The target is a bacterial carrier domain-containing protein, possibly just one domain of it: MMTDQAETKLQDIVRAALDLPRDADVTTARQTGLEAWDSLAHVSLMLAIESEFALSIDIADQIHLTSYPAIRHYLEEQGV

The starting antibody Fv has a heavy chain (HC) and a light chain (LC), each numbered sequentially: VH: EVQLVESGGGLVQPGGSLRLSCAASGFTLGNYAVHWVRQAPGKGLEWVARISLYDGSTRYADSVKGRFTISADTSKNTAYLQMNSLRAEDTAVYYCAKKIRDSGSGSRLVWGQGTLVTVSS VL: DIQMTQSPSSLSASVGDRVTITCRASQDISEDLINYLAWYQQKPGKAPKLLIYWADLLQSGVPSRFSGSGSGTDFTLTISSLQPEDFATYYCQQTYEYPRTFGQGTKVEIK

In silico complex, binder last:
């Protein structure tokens, strides 16, 4: 489970990359249920996550990270 | 050359203490977690602890909670496992493991060669 | 804690055989179409080596004869054509939650 600080940063990144309001609840966001999460937004989101957390995300992993819960769990697996 | 090297193992009596080191060379520790995994002689693998290098948060197996402390000193490029109140069942080879950025855009998991801790009267 | 149970505990096979090893989790270790299951290979006197993560993704540098499958609680590691260098003990690990837990291991011996 990520710390509150790390999760707040992740939520802000998701809102920014998906062009969502600052008060949007992204904790259940999924690509299949959110039109704003298109291919370009997904690439931007992955780049922003790599930059904030100083990680390299394999392309093979990026194509599976299509929901907020999956991204959160991935970051916890990497040690965020 | 990228490697992790454990050190600090040895023979200790029950109730004693040891501090293991996991020194990184060929890379800086970065934000990926450091894990300790142990293996008793002739037995399977047991995850022991991990530390986040992003924010310092830690997790422990129940069998070691309260007795072991994982830490890291990024200025020395080294993670540690402080083991107190050692018991015979803590006898194992201790490995540290960490993901690193690979050449290109991916990552890979690096393990040390292990250090033996023997807890015996 | 999530218990991981492997089957069989050991097996013997010939070079070229197809080998399967199963792993069962005591609870569902999937979320959002990701199965949080890793497979490791360990040779005597060596550290473990990651083969497969998320149940079916092959780690870079691992030969394509290794593959993983399964979902939920039941998982399989397959070696499509066993090679002499595949003599080892294999472990599954759940990465769904802490504490991380391993299966008890499966020793693969070459006849």
């Amino acid at each position: 489970m990520m710390t509150d600080q790390a999760e707040t940063k992740l939520q802000d990144i998701v809102r920014a990359a998906l062009d969502l309001p600052r008060d949007a609840d992204v904790t259940t966001a999924r690509q299949t249920g959110l039109e704003a999460w298109d291919s370009l937004a997904h690439v931007s989101l992955m780049l922003a996550i790599e930059s904030e957390f100083a990680l390299s995300i394999d392309i093979a992993d990026q194509i599976h990270l299509t929901s907020y819960p999956a991204i959160r769990h991935y970051l916890e697996e990497q040690g965020v | 050359e990228v490697q992790l090297v454990e050190s600090g193992g040895g023979l200790v009596q029950p109730g004693g203490s040891l501090r293991l080191s996991c020194a990184a060379s060929g890379f800086t520790l970065g934000n990926y977690a450091v894990h300790w995994v142990r293996q008793a002689p002739g037995k399977g693998l047991e995850w022991v602890a991990r530390i986040s290098l992003y924010d310092g948060s830690t997790r422990y197996a129940d069998s070691v909670k309260g007795r072991f402390t994982i830490s890291a000193d990024t200025s020395k490029n080294t993670a540690y496992l402080q083991m107190n109140s050692l018991r015979a069942e803590d006898t194992a080879v201790y490995y540290c493991a960490k993901k690193i950025r690979d050449s290109g855009s991916g990552s890979r998991l690096v393990w040390g060669q292990g250090t033996l801790v023997t807890v015996s009267s | 804690d999530i218990q991981m149970t492997q089957s069989p505990s050991s097996l013997s096979a010939s070079v070229g055989d197809r080998v399967t090893i199963t792993c069962r989790a005591s609870q569902d270790i999937s979320e959002d179409l990701i199965n949080y299951l890793a497979w490791y290979q360990q040779k005597p006197g060596k550290a473990p080596k990651l083969l497969i993560y998320w149940a079916d993704l092959l780690q870079s540098g691992v030969p394509s004869r290794f593959s993983g499958s399964g979902s939920g609680t039941d998982f399989t590691l397959t070696i499509s054509s066993l090679q002499p260098e595949d003599f080892a003990t294999y472990y599954c690990q759940q990465t769904y939650e802490y504490p991380r837990t391993f299966g008890q291991g499966t020793k693969v011996e070459i006849k």

Every structure and binding outcome here comes from computation rather than experiment.

What does R to F at HC position 50 do? Predicted affinity is lower. This CDR-H2 arginine only grazes target E76, while phenylalanine lies against target G79. Losing a positive charge near an acidic residue may cost more than the ring contributes.

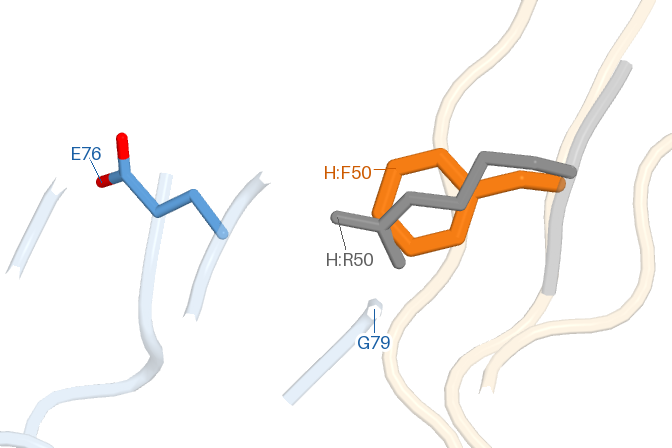
HC R to F at position 50 beside target E76 and G79, with the old side chain gray, the new one orange and the target blue. Throughout, dashed lines are the polar contacts of just the one model drawn; the text counts only contacts that most of the models share.

How does I to G at LC position 34 fare? It is predicted to bind much worse. The CDR-L1 isoleucine rests against target H64, whereas glycine makes no lasting contact. Neighboring contacts shift too, suggesting that the side chain both covers the target and steadies its loop.

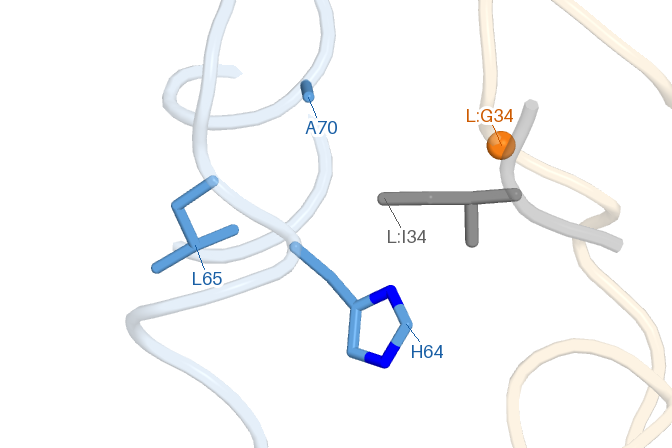
LC I to G at position 34, with target H64, L65 and A70.

What about R to E at LC position 100? The calculation disfavors it. The CDR-L3 arginine brushes target E76 and E77. Glutamate loses that contact, and LC W54 loses its hydrogen bond to target E77. Repulsion between acidic side chains is a likely cause.

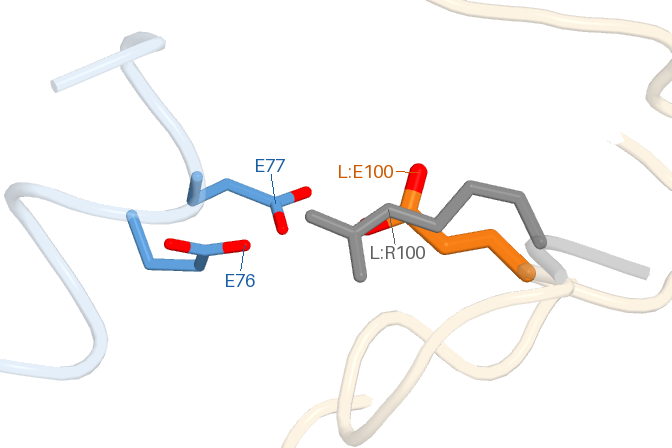
LC R to E at position 100, with target E76 and E77.

What happens with L to R at LC position 57? Predicted binding is improved, and this design becomes the parent sequence. The CDR-L2 leucine touches target H64. Arginine instead lies along target A60 and forms a salt bridge with D61, a charge pairing that plausibly explains the gain.

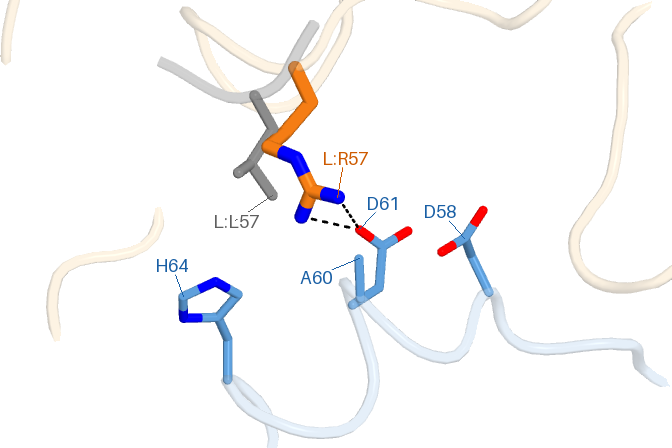
LC L to R at position 57, with target D58, A60, D61 and H64.

How do three HC mutations fare together: L to S at position 29, R to V at position 59 and R to S at position 101? The design ranks better, and all three carry forward. Position 29 makes no stable target contact either way. Valine gives up the arginine's hydrogen bond to the target M1 backbone, and serine at 101 only skims target S56. HC N31 gains a backbone hydrogen bond with target A54, but the contacts leave the improvement largely unexplained, and no single mutation can take credit.

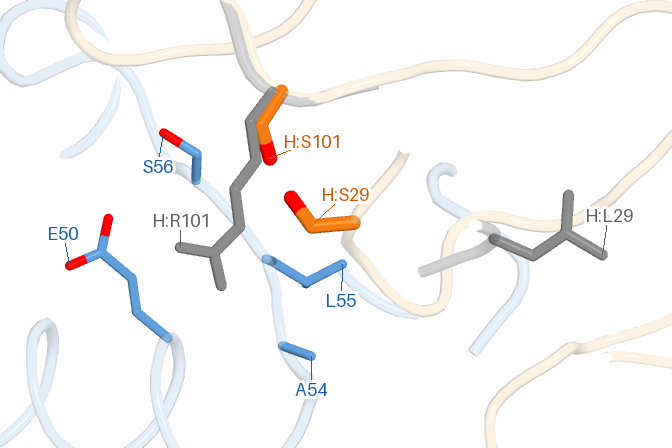
HC R to S at position 101 and L to S at position 29, with target E50, A54, L55 and S56.

Does S to D at HC position 57 matter? Predicted binding is essentially unchanged, so the parent sequence stays. Aspartate sits more snugly against target T3 than this CDR-H2 serine does, but gains no charged partner.

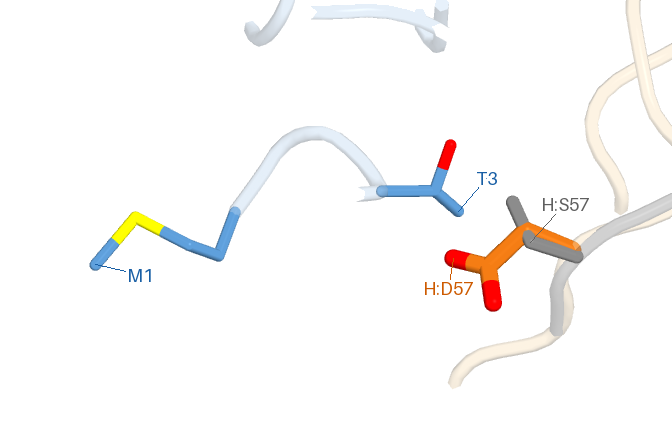
HC S to D at position 57, with target M1 and T3.

What comes of Y to F at LC position 36? Predicted affinity is higher, and the mutation joins the parent sequence. Both rings lie against target H73 and E77 from CDR-L1. The tyrosine hydroxyl makes no hydrogen bond to the target, so removing it may avoid burying an unsatisfied polar group.

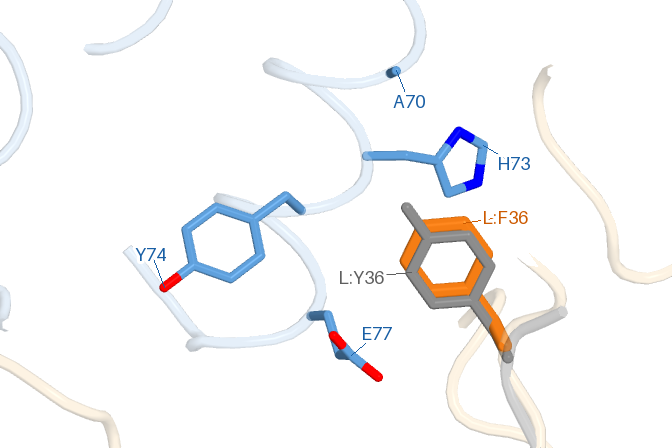
LC Y to F at position 36, with target A70, H73, Y74 and E77.

And D to E at HC position 55? It ranks about the same and is not kept. Both acids hydrogen bond to target T3 from CDR-H2, and the longer glutamate's extra contact there brings no evident benefit.

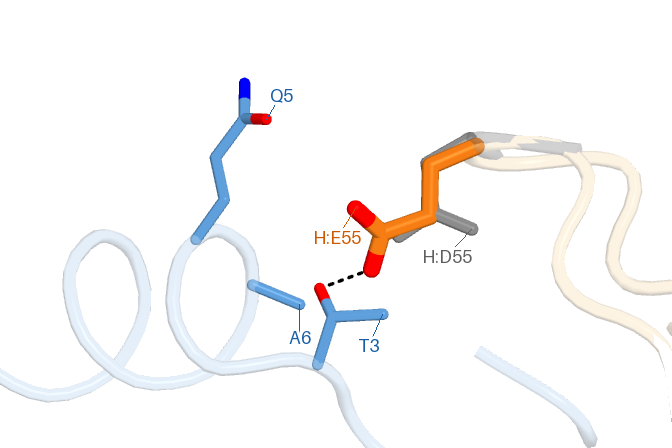
HC D to E at position 55, with target T3, Q5 and A6.

What does S to A at HC position 57 change? Predicted affinity hardly moves, and serine stays. Alanine grazes target T3 just as serine does, although HC N31 loses its hydrogen bond to the target F53 backbone. Together with the aspartate result, this suggests a tolerant, peripheral position.

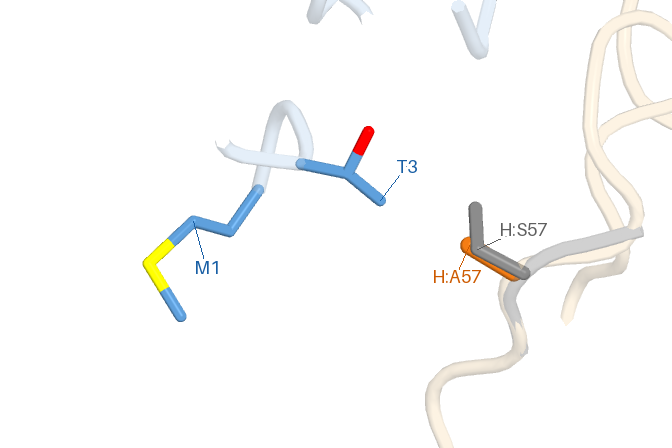
HC S to A at position 57, with target M1 and T3.

What if the HC takes Y to L at position 32, A to F at position 33 and S to G at position 101? Predicted binding is sharply reduced. Leucine still contacts target L55 and Q78 but cannot make tyrosine's hydrogen bond to the S56 backbone. Position 33 loses its backbone hydrogen bond with target Q78, while glycine remains marginal at target S56. HC N31 loses its hydrogen bonds too, so a displaced CDR-H1 is plausible, though the mutations' effects cannot be separated.

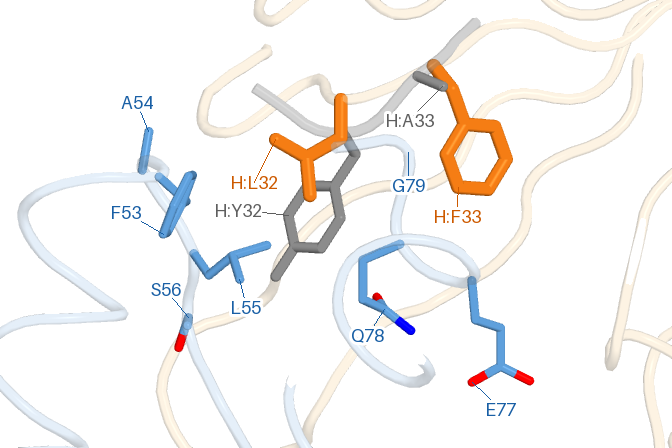
HC Y to L at position 32 and A to F at position 33, with target F53, A54, L55, S56, E77, Q78 and G79.

How does T to Y at LC position 95 turn out? It is strongly disfavored by the calculation. The CDR-L3 threonine hydrogen bonds to target E77. Tyrosine keeps the contact but loses the bond, probably because its large ring puts the hydroxyl out of position. A new salt bridge from HC K99 to target E77 does not compensate.

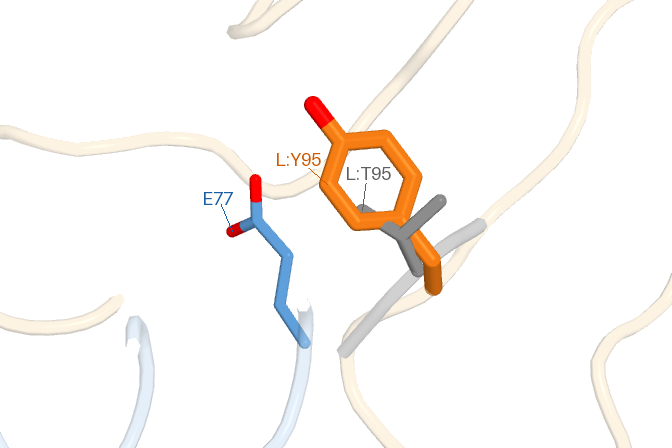
LC T to Y at position 95, with target E77.

What follows from S to Y at HC position 105, with D to R at LC position 32 and Y to H at LC position 53? The design ranks far worse. The LC aspartate forms a salt bridge with target R30 and a hydrogen bond with S67. Arginine loses both and brings like charges together, a likely but unisolated cause. Histidine keeps the hydrogen bond to target D61 with less packing, and HC position 105 touches the target only lightly either way.

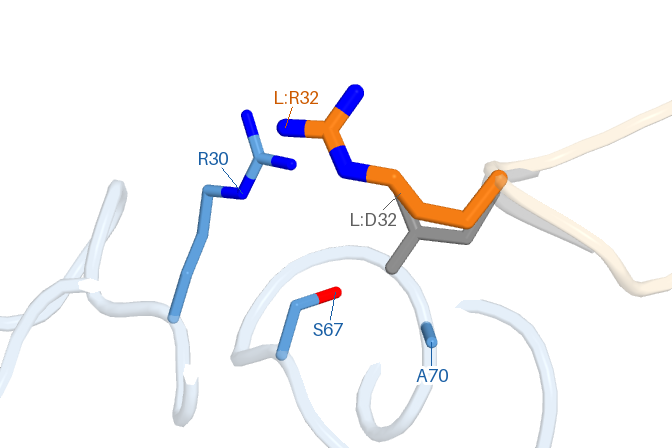
LC D to R at position 32, with target R30, S67 and A70.

Does R to A at LC position 100 make a difference? Predicted binding is about level, and arginine stays. In this parent sequence it hydrogen bonds to the target E77 backbone, while alanine makes no lasting contact. That bond appears dispensable, suggesting that glutamate's earlier penalty comes from its negative charge.

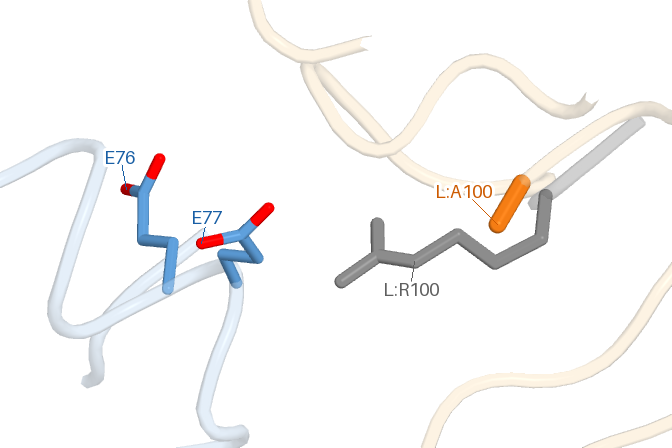
LC R to A at position 100, with target E76 and E77.

What about D to Q at HC position 55? The calculation shows no clear preference, so aspartate remains. Neutral glutamine preserves the hydrogen bond to target T3, implying that charge is unnecessary here.

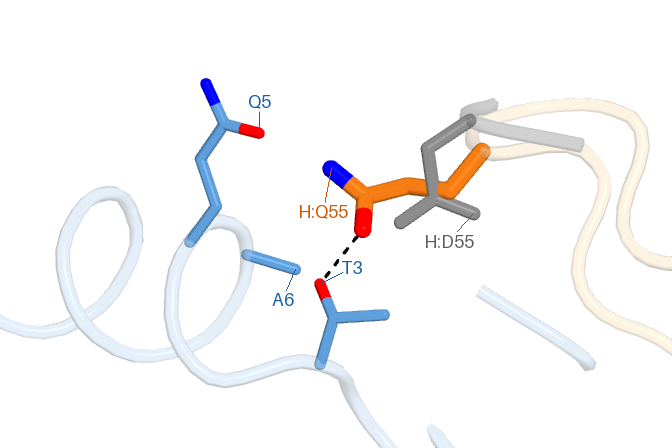
HC D to Q at position 55, with target T3, Q5 and A6.

How do N to W at HC position 31 and R to M at HC position 50 fare alongside W to Y at LC position 54? Predicted affinity is much lower. Tryptophan at 31 loses asparagine's hydrogen bond to the target F53 backbone, and methionine, like phenylalanine earlier, settles against target G79. The LC tyrosine hydrogen bonds to target E77 and Q78 but gives up contact with L65, while neighboring LC Y53 lets go of target D61. Any of these changes could contribute.

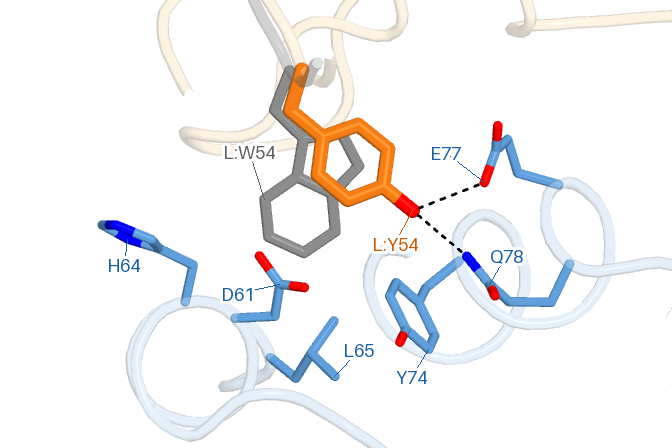
LC W to Y at position 54, with target D61, H64, L65, Y74, E77 and Q78.

What happens with G to Y at HC position 30, Y to S at HC position 32 and F to R at LC position 36? This design is predicted to bind far worse. The new tyrosine reaches target A54 and L55, and arginine adds a hydrogen bond to target H73 and a salt bridge with E77. Serine, however, nearly loses touch with target L55 and Q78 and drops the hydrogen bond to S56. Losing the aromatic rings may outweigh the gains, though neither loss is tested alone.

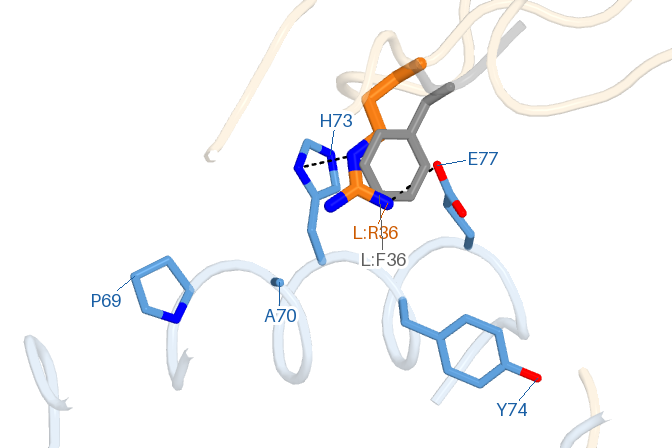
LC F to R at position 36, with target P69, A70, H73, Y74 and E77.

What results from S to N at HC position 52, Y to L at HC position 54 and Y to F at LC position 53? Predicted binding falls steeply. HC Y54 nestles against target A6, E52, F53 and V80 and hydrogen bonds to E52, whereas leucine merely brushes K9. Asparagine bonds to the backbone of target G79 and V80, and the framework phenylalanine loses the hydrogen bond to target D61. The vacated HC Y54 site is the likeliest cause, but the mutations are confounded.

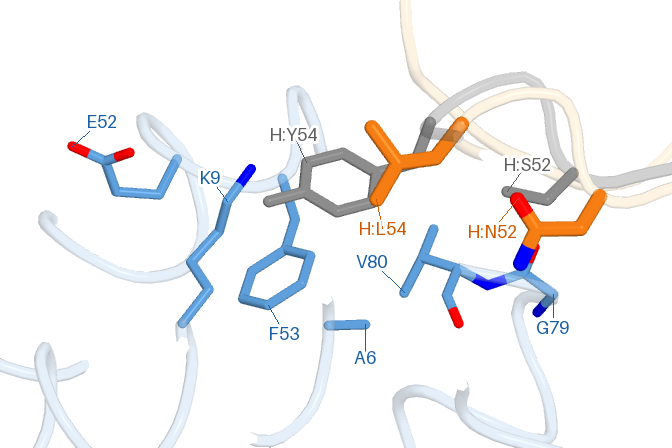
HC Y to L at position 54 and S to N at position 52, with target A6, K9, E52, F53, G79 and V80.

What does S to L at HC position 52 do by itself? It ranks much worse. Leucine trades serine's hydrogen bond to the target G79 backbone for packing against G79 and V80. HC A33 and Y54 also lose contacts, suggesting that a larger side chain crowds this spot.

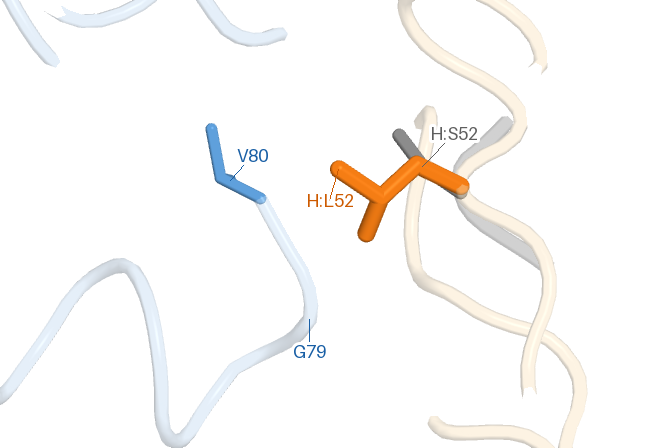
HC S to L at position 52, with target G79 and V80.

The best design overall ranks far better than the start. It carries L to S at position 29, R to V at position 59 and R to S at position 101 in the HC, plus Y to F at position 36 and L to R at position 57 in the LC.

Its sequence is: VH: EVQLVESGGGLVQPGGSLRLSCAASGFTSGNYAVHWVRQAPGKGLEWVARISLYDGSTVYADSVKGRFTISADTSKNTAYLQMNSLRAEDTAVYYCAKKISDSGSGSRLVWGQGTLVTVSS VL: DIQMTQSPSSLSASVGDRVTITCRASQDISEDLINFLAWYQQKPGKAPKLLIYWADRLQSGVPSRFSGSGSGTDFTLTISSLQPEDFATYYCQQTYEYPRTFGQGTKVEIK

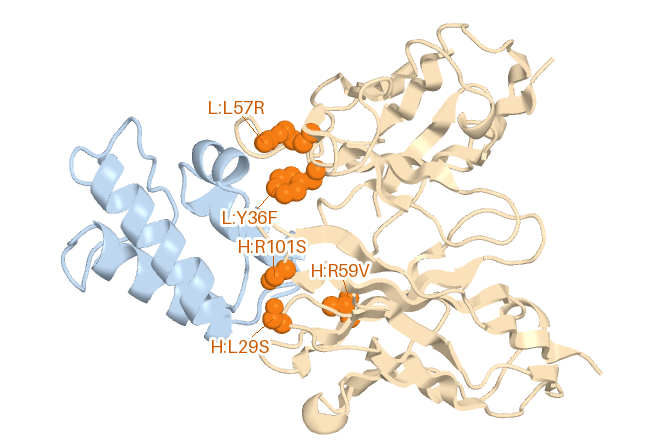
The final complex, with the target pale blue, the binder pale orange and side chains that differ from the start as orange spheres.

For this target, the predictions favor arginine at LC 57 opposite target D61, phenylalanine at LC 36 against target H73 and E77, and a hydrophobic side chain at LC 34 against target H64. Small hydroxyl side chains suit HC 52 and LC 95, where they bond to target G79 and E77.

Less directly, the combined mutations support keeping the aromatics HC Y32, HC Y54, LC Y53 and LC W54, the backbone bonds of HC N31 and A33, and an acid at LC 32 facing target R30. HC 55 and 57 tolerate the substitutions tried. The calculation disfavors bulk at HC 52 or LC 95, glycine at LC 34, phenylalanine at HC 50, and negative charge at LC 100 beside target E76 and E77.